A nanobody against a cyanobacterial transcriptional regulator: what each mutation does at the interface

The feature that stands out on this site is a lone arginine, a positive charge at the edge of a patch made mostly of leucine and isoleucine. It belongs to a transcriptional regulator from the Nostocales, or perhaps to one domain of it, and the binder is a nanobody. The structures and the changes in binding described here are all computed by a model; none has been measured in the lab.

Target sequence: MAQNIGIEPMHPREFKKIHDTPIYLMHRLSGYPQATITHWLADESSTRYRQPKQHVLNHFGAIHRLLSSI
Starting nanobody sequence: QVQLQESGGGLVQAGGSLRVSCAASGRDSNVLVMAWFRQAPGKEREFLAAMVTARVKEYGDSVRGRFTISRDYAKNSVDLQLDGLRPEDTAVYYCAASDGLFRLNREENYEYWGQGTQVTVSS

Here is the predicted structure of the unmutated complex.
């Protein structure tokens, strides 16, 4: 890890599990389209699944940290 | 464009419990934050509780441990369970909502407000 600033990456599935949030709220918090979030939340064996890129994991990690600091 | 309607207020004896509810309706009623405030006669409006997610809730100091906020995202509603009520909890209880993520306990950060529901606690 080139820099440790205390933000851990977080998969959108883990974010939804921790916060118990509907997809529309994940959209409001992140700005990602609901359809895109739906693909990230699909079962990994499903043809509908899209693996989030690293910047998405970093983004949800940052949102989680921001929400934890309110 | 977002309308908030409170319900569930009434008269209750000290030590009792009451549940107030607030429903959001209208265009774009899927708000980011829902909150509760109250105002007693002659006093400033007081923050009670706010909720963003199941893990992101804030309570005012005077009600921590006695009041519980919950949201039903499917119904676009927020409830406040009022337990251990005291005569000093007598007030008009207001629902508030925001599409921004700012300090949750500041009334100026909320764009939408209900008309309020009266809660009266007798001794």
């Amino acid at each position: 890890m080139a820099q440790n600033i205390g933000i851990e990456p977080m998969h959108p599935r883990e974010f939804k599990k921790i916060h118990d949030t509907p997809i529309y709220l994940m959209h409001r918090l992140s700005g990602y389209p609901q359809a895109t979030i739906t693909h990230w939340l699909a079962d990994e064996s499903s043809t509908r699944y899209r693996q989030p890129k690293q910047h998405v994991l970093n983004h949800f990690g940052a949102i989680h940290r921001l929400l934890s600091s309110i | 464009q977002v309308q908030l309607q409170e319900s569930g207020g009434g008269l209750v004896q000290a030590g009792g419990s009451l549940r107030v509810s607030c429903a959001a309706s209208g265009r774009d009623s899927n708000v980011l934050v829902m909150a509760w405030f109250r105002q007693a006669p002659g006093k400033e409006r007081e923050f009670l509780a706010a909720m963003v997610t199941a893990r992101v809730k804030e309570y005012g100091d005077s009600v921590r441990g006695r009041f519980t906020i919950s949201r039903d995202y499917a119904k676009n509603s927020v409830d406040l369970q009022l337990d251990g009520l005291r005569p000093e909890d007598t007030a008009v209880y207001y629902c508030a909502a925001s599409d921004g993520l700012f300090r949750l306990n500041r009334e100026e950060n909320y764009e939408y407000w209900g008309q309020g529901t009266q809660v009266t606690v007798s001794s």

Residues are numbered sequentially along each chain shown, so the nanobody numbers are not from a standard antibody scheme. The arginine is the target's Arg28. Around it lie the target's Leu25, Leu29, Leu66 and Leu67, with Ile18 and Ile70 further out, and a more polar edge formed by His19, Asp20, Thr21 and Tyr24. In the starting nanobody, Asp99 in CDR3 forms a salt bridge with Arg28, while CDR3 leucines 101 and 104 cover the greasy end. CDR2 lies along His19 through Thr53, Ala54 and Arg55, and CDR1 reaches Tyr24 and Leu29 through Asn30 and Leu32.

The first variant carries D99S and L101P, both in CDR3. This form of the binder is predicted to grip the target less tightly. Asp99 loses its salt bridge, since Ser99 only brushes Arg28, and Pro101 has no lasting contact where Leu101 had packed against Leu67 and Ile70. A lost charge pair and a lost greasy contact could each contribute, and this pairing cannot separate them. The parent sequence stays as it is.

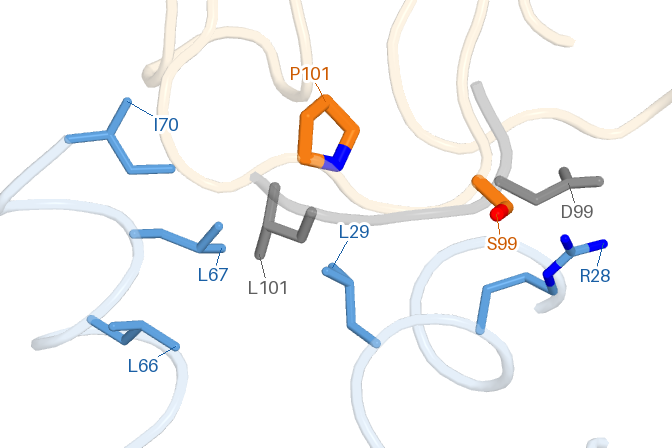
Close-up of L101P and D99S, with the old side chains in gray, the new ones in orange and the target's Arg28, Leu29, Leu66, Leu67 and Ile70 in blue. These views use one predicted model apiece and draw its polar contacts as dashes; a bond that most other predictions lack is treated as absent in the text.

Next come N30Q in CDR1 and V56T in CDR2. The complex between the target and this variant is predicted to bind more tightly than the starting design. Gln30 keeps what Asn30 had, packing on Tyr24 and a hydrogen bond from its backbone to Arg28. Val56 had packed on Leu67; Thr56 does so too, adds Ile70, and its side chain hydrogen-bonds to the backbone of Leu67. The new contacts are all at position 56, which may be where the gain arises, though the two mutations are not tested apart. Both are carried forward into the parent sequence.

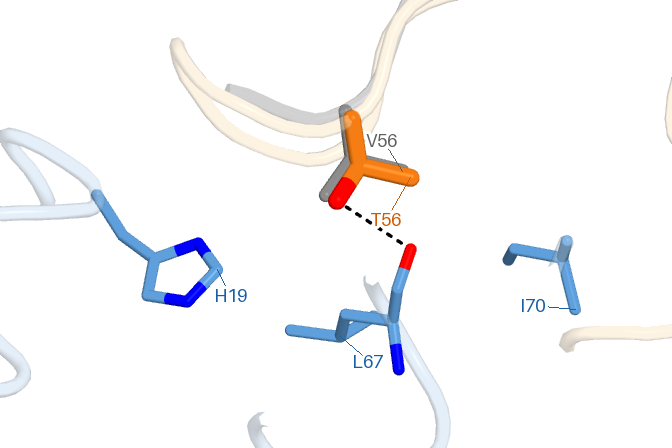
Close-up of V56T, with the target's His19, Leu67 and Ile70 drawn.

Four mutations follow together: L32M in CDR1, T53I in CDR2, and D99E and L101I in CDR3. As a set they are predicted to weaken binding to the target, and by a large margin. In the parent sequence, Leu32 packs on Leu29, Thr53 hydrogen-bonds to His19 and packs on His19 and Thr21, Asp99 pairs with Arg28, and Leu101 packs on Leu29 and Leu67. With all four changed, the model no longer settles on a way of docking the nanobody, so there are no new contacts to read. Isoleucine cannot make the hydrogen bond that Thr53 makes, which may be part of the problem, but the blame cannot be assigned. The parent sequence is kept.

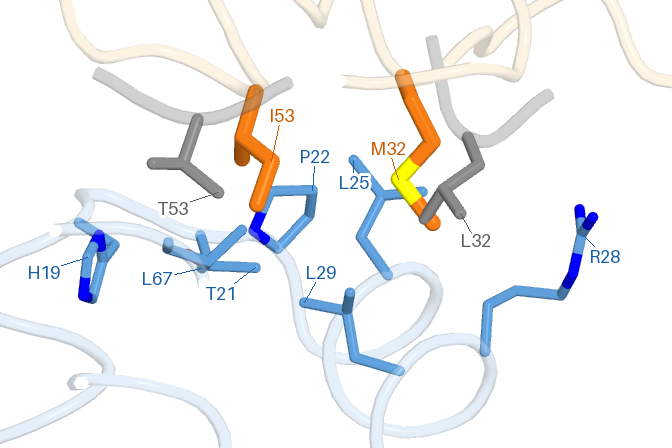
Close-up of T53I and L32M, with the target's His19, Thr21, Pro22, Leu25, Arg28, Leu29 and Leu67 drawn.

R55V replaces a long, charged CDR2 side chain with a compact, greasy one. In this variant, recognition of the target is predicted to be intact. Arg55 packs on Ile18 and His19, and Val55 packs on the same two residues. The positive charge therefore seems to matter little here. The parent sequence retains Arg55.

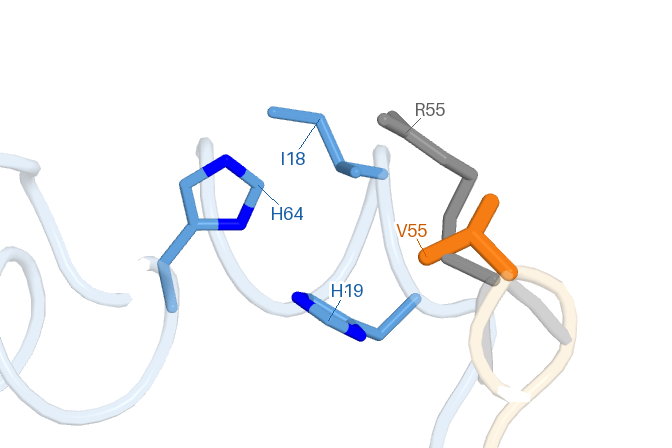
Close-up of R55V, with the target's Ile18, His19 and His64 drawn.

R55S tries a small polar residue at the same position. For binding to the target, it is predicted to be detrimental. Ser55 gains a hydrogen bond to His19 but gives up the packing on Ile18 and His19. Since valine keeps that packing and does no harm, the likely reason is that serine is too small and polar to cover the surface, and its hydrogen bond does not make up for it. Arg55 stays.

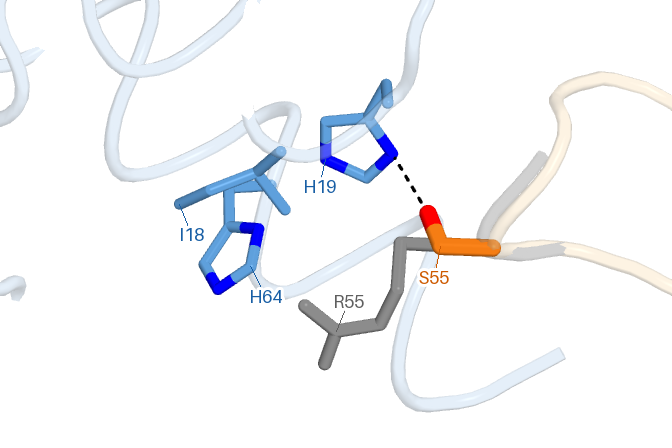
Close-up of R55S, with the target's Ile18, His19 and His64 drawn.

D99G removes the CDR3 acid outright. The D99G form of the binder is predicted to grip the target about as tightly as the parent sequence. The salt bridge disappears and Gly99 hardly meets Arg28, while Leu101 picks up packing on Leu66. The charge pair, prominent as it looks, seems to add little net binding, perhaps because the added greasy contact offsets its loss. Asp99 remains in the parent sequence.

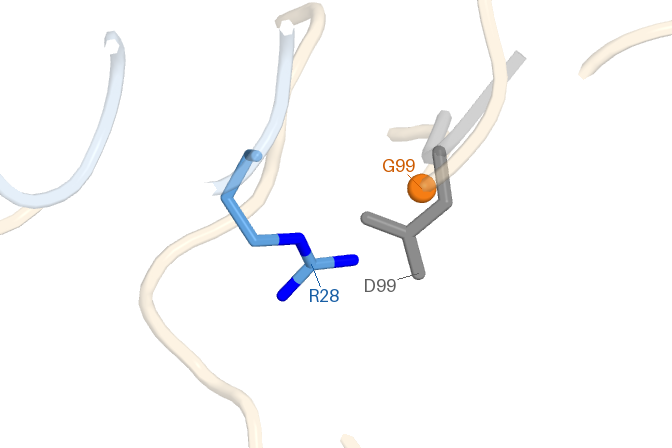
Close-up of D99G, with the target's Arg28 drawn.

V52T is a change of almost equal size in CDR2, swapping a methyl group for a hydroxyl. The complex between the target and this variant is predicted to bind far less tightly than the parent sequence. Val52 makes only light contact with Leu25 and Leu67, yet with Thr52 the model finds no docking it can trust. A polar group facing leucines is a plausible cost, but contacts this slight do not explain so large a drop. Val52 is kept.

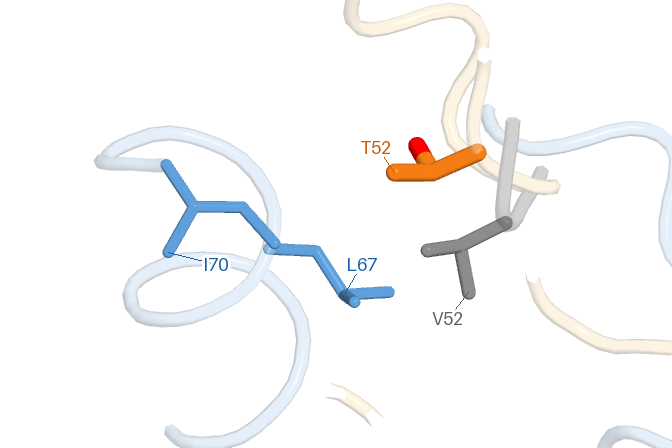
Close-up of V52T, with the target's Leu67 and Ile70 drawn.

L32I, in CDR1, moves a branch point along a greasy side chain without changing its size. It is predicted to strengthen binding to the target. Leu32 packs on Leu29, whereas Ile32 packs on Arg28 instead. Being the only change, the mutation earns the credit, but trading one contact for another does not show why it helps. Ile32 joins the parent sequence.

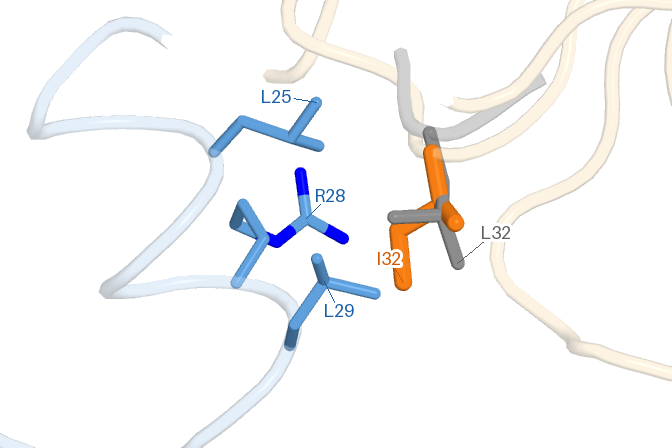
Close-up of L32I, with the target's Leu25, Arg28 and Leu29 drawn.

T53R and D99G are then combined. In this variant, recognition of the target is predicted to be much poorer. Thr53's hydrogen bond to His19 and its packing on His19 and Thr21 are at stake, along with the Asp99 salt bridge, and the predicted complex becomes too uncertain to show what replaces them. D99G alone made little difference in an earlier, closely related parent sequence, so suspicion falls on the bulky, charged Arg53, without proof. Neither mutation is carried forward.

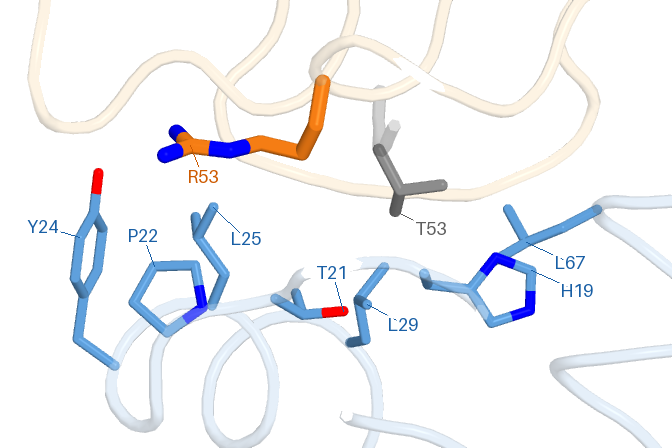
Close-up of T53R, with the target's His19, Thr21, Pro22, Tyr24, Leu25, Leu29 and Leu67 drawn.

Q30R puts a positive charge into CDR1. For binding to the target, it is predicted to be neutral. Arg30 packs on Tyr24 just as Gln30 does, and the backbone hydrogen bond to Arg28 persists. That bond does not use the side chain, which may be why the swap is tolerated even with another arginine close by. Gln30 stays.

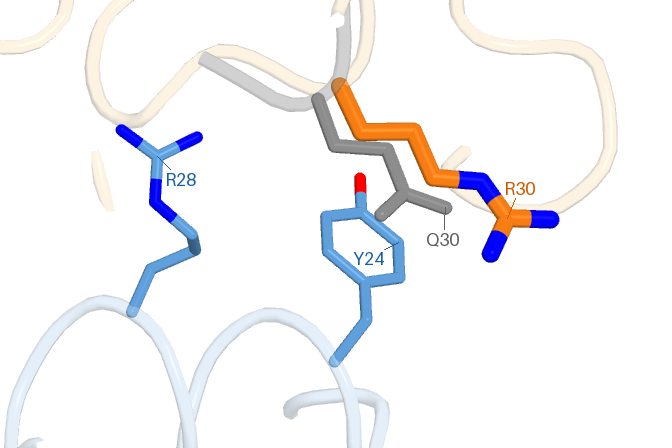
Close-up of Q30R, with the target's Tyr24 and Arg28 drawn.

A54P and T56A alter neighboring parts of CDR2. This form of the binder is predicted to grip the target about as tightly as the parent sequence. Ala54 shares a backbone-to-backbone hydrogen bond with His19; Pro54 loses it but packs on His19 and Asp20. Ala56 keeps the packing on Leu67 while giving up Ile70 and the hydrogen bond to the Leu67 backbone. The new proline packing may offset what is lost, though the pair is only tested together. The parent sequence is unchanged.

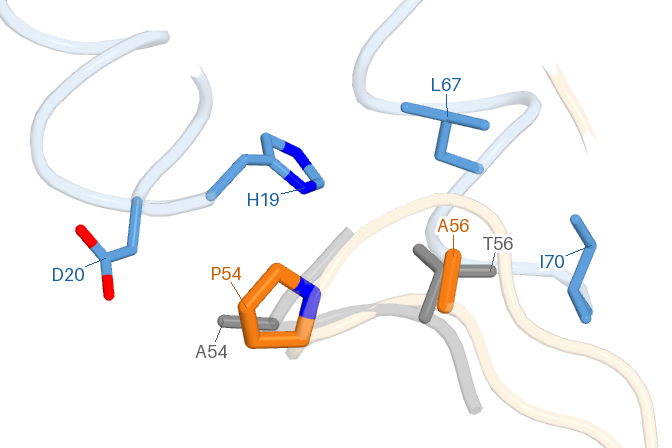
Close-up of T56A and A54P, with the target's His19, Asp20, Leu67 and Ile70 drawn.

Q30E, V31I and I32V in CDR1 are joined by D99L in CDR3. The complex between the target and this variant is predicted to bind about as tightly as the parent sequence. Glu30 keeps the backbone hydrogen bond to Arg28 but no longer packs on Tyr24, a contact that the binder's Tyr73 also loses and its Ser29 takes up. Ile31, like Val31, makes only passing contact, and Val32 still packs on Arg28. Leu99 replaces the salt bridge with a hydrogen bond from its own backbone to Arg28. Losses and gains appear to balance, and none of the four is adopted.

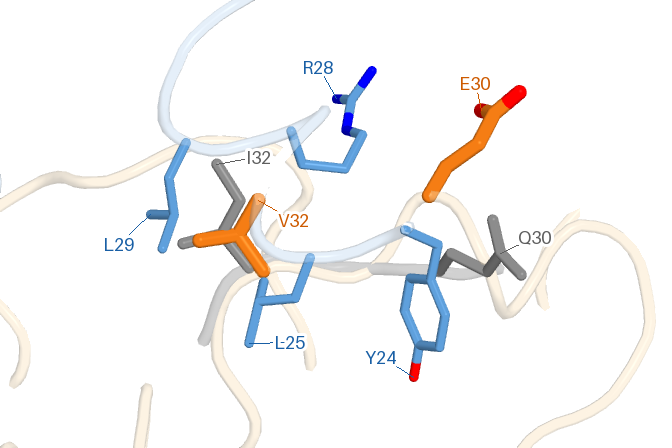
Close-up of I32V and Q30E, with the target's Tyr24, Leu25, Arg28 and Leu29 drawn.

T53M tests position 53 alone, with a long, greasy side chain. It is predicted to weaken binding to the target severely. Met53 still packs on His19 and Thr21 and adds Leu29 and Leu67, while Ile32 gains Leu29 and Tyr73 gains a hydrogen bond to the backbone of Asp20. Against that, Thr53's hydrogen bond to His19 is gone, as are Ala54's backbone bond to His19 and Thr56's hydrogen bond to, and packing on, Leu67. Methionine is larger and cannot replace threonine's hydrogen bond, so it probably disturbs the CDR2 contacts around it. Thr53 stays.

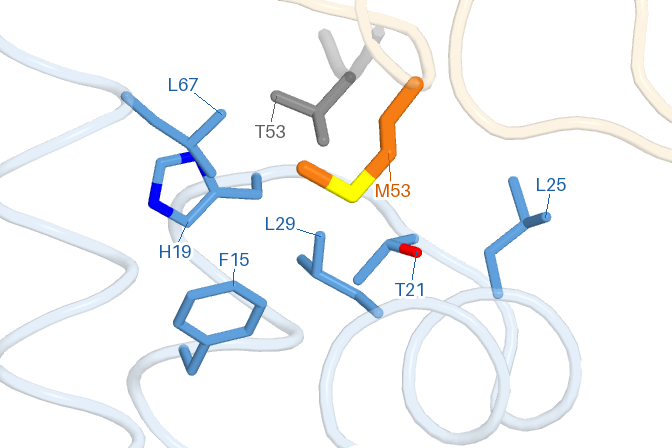
Close-up of T53M, with the target's Phe15, His19, Thr21, Leu25, Leu29 and Leu67 drawn.

D28T and Q30E in CDR1, T56A in CDR2 and D99I in CDR3 are introduced together. In this variant, recognition of the target is predicted to be better. The binder's Asp28 lies near the target's Arg28, while Thr28 sits lightly by Tyr24. Glu30 keeps its backbone bond to Arg28, Ala56 keeps only the packing on Leu67, and Ile99 exchanges the salt bridge for a backbone hydrogen bond to Arg28. Ser29 gains Tyr24, Tyr73 loses it, and Leu101 lets go of Leu67. Contacts are lost as well as gained, so they do not explain the improvement, and no single mutation can claim it. All four enter the parent sequence.

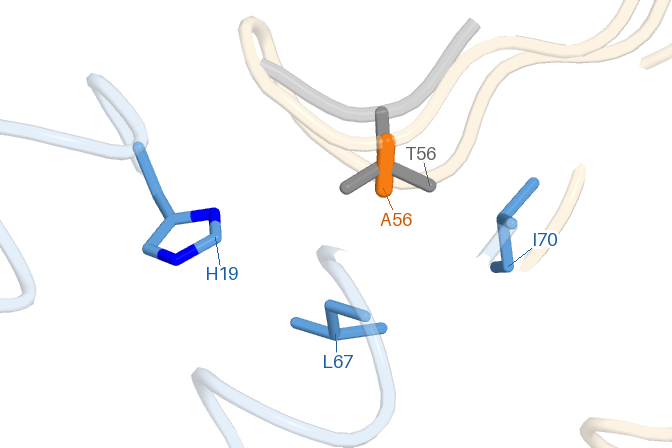
Close-up of T56A, with the target's His19, Leu67 and Ile70 drawn.

T53R, R55S and E58T in CDR2 come with L104Y in CDR3. For binding to the target, the combination is predicted to be strongly detrimental. Thr53 and Arg55 supply the contacts with His19, Thr21 and Ile18, Leu104 packs on Ile70, and Glu58 just grazes Ile70. With all four replaced, no dependable arrangement emerges. Losing the Thr53 hydrogen bond and the Arg55 packing together is a reasonable suspicion, but the set does not isolate a cause. The parent sequence stands.

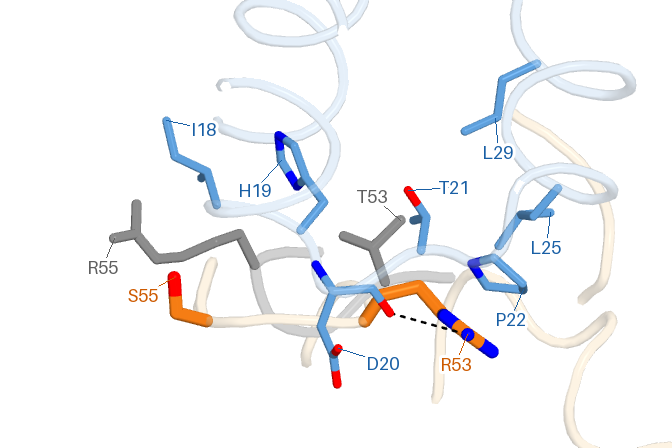
Close-up of T53R and R55S, with the target's Ile18, His19, Asp20, Thr21, Pro22, Leu25 and Leu29 drawn.

R55V returns, now in the updated parent sequence. This form of the binder is predicted to grip the target about as tightly as before the change. Val55 again packs on Ile18 and His19, as Arg55 does, which fits the idea that covering those residues matters more than charge. Arg55 is retained.

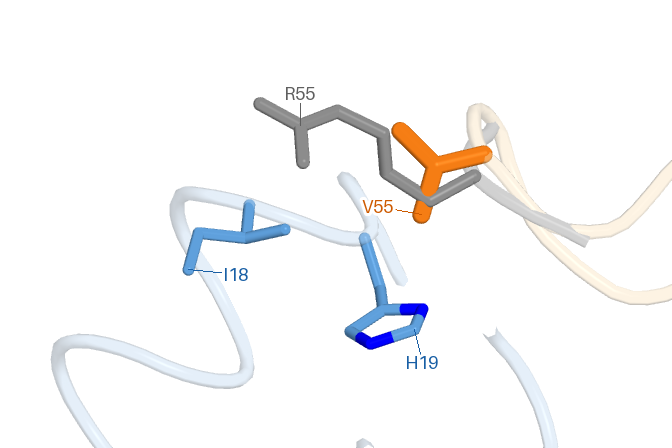
Close-up of R55V in the updated parent sequence, with the target's Ile18 and His19 drawn.

V31I adds one carbon to a greasy CDR1 side chain. The complex between the target and this variant is predicted to bind about as tightly as the parent sequence. Both Val31 and Ile31 touch Tyr24 and Leu25 only lightly, so there is probably little for the extra size to improve. Val31 stays.

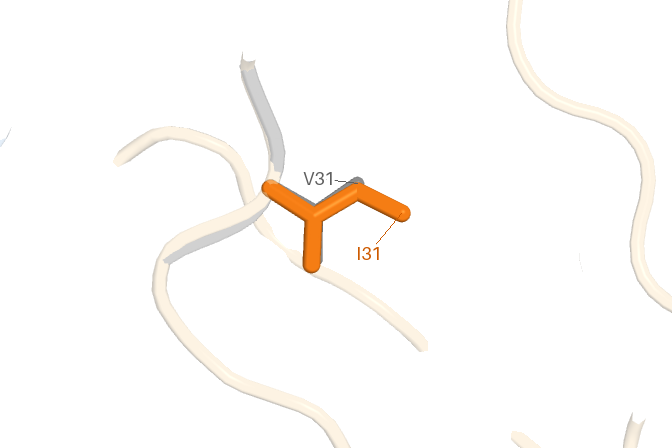
Close-up of V31I, where no target residue is close enough to be drawn.

The best design is therefore the one that brings in D28T, Q30E, T56A and D99I on top of the earlier L32I. Relative to the starting nanobody it carries D28T, N30E, L32I, V56A and D99I, and it is predicted to bind far more tightly.

Final nanobody sequence: QVQLQESGGGLVQAGGSLRVSCAASGRTSEVIVMAWFRQAPGKEREFLAAMVTARAKEYGDSVRGRFTISRDYAKNSVDLQLDGLRPEDTAVYYCAASIGLFRLNREENYEYWGQGTQVTVSS

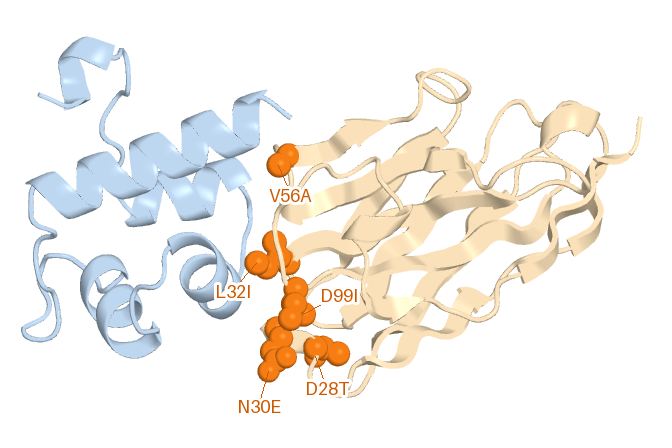
The whole final complex, with the target in pale blue, the binder in pale orange and the side chains that differ from the start shown as orange spheres.

Taken together, the predictions favor a binder that anchors CDR2 along the target's His19. Position 53 is the most demanding: threonine hydrogen-bonds there, methionine alone is very costly, and the sets containing isoleucine or arginine also fail badly. Position 52 calls for valine rather than polar threonine. Position 55 needs enough side chain to cover Ile18 and His19, which arginine and valine provide and serine does not. Position 56 accepts small residues, and the hydrogen bond that threonine adds there appears dispensable.

In CDR1, position 32 favors isoleucine over leucine, and valine appears acceptable, while position 30 tolerates varied side chains because its backbone makes the lasting bond to Arg28. That arginine does not seem to require an acid at position 99: glycine is tolerated, and isoleucine is part of the best design. Leu101 and Leu104 cover the greasy end of the site, but they are changed only alongside other residues, so keeping them is prudent rather than proven. The clearest things to avoid are replacing Thr53, putting a polar group at position 52 and shrinking position 55 to serine.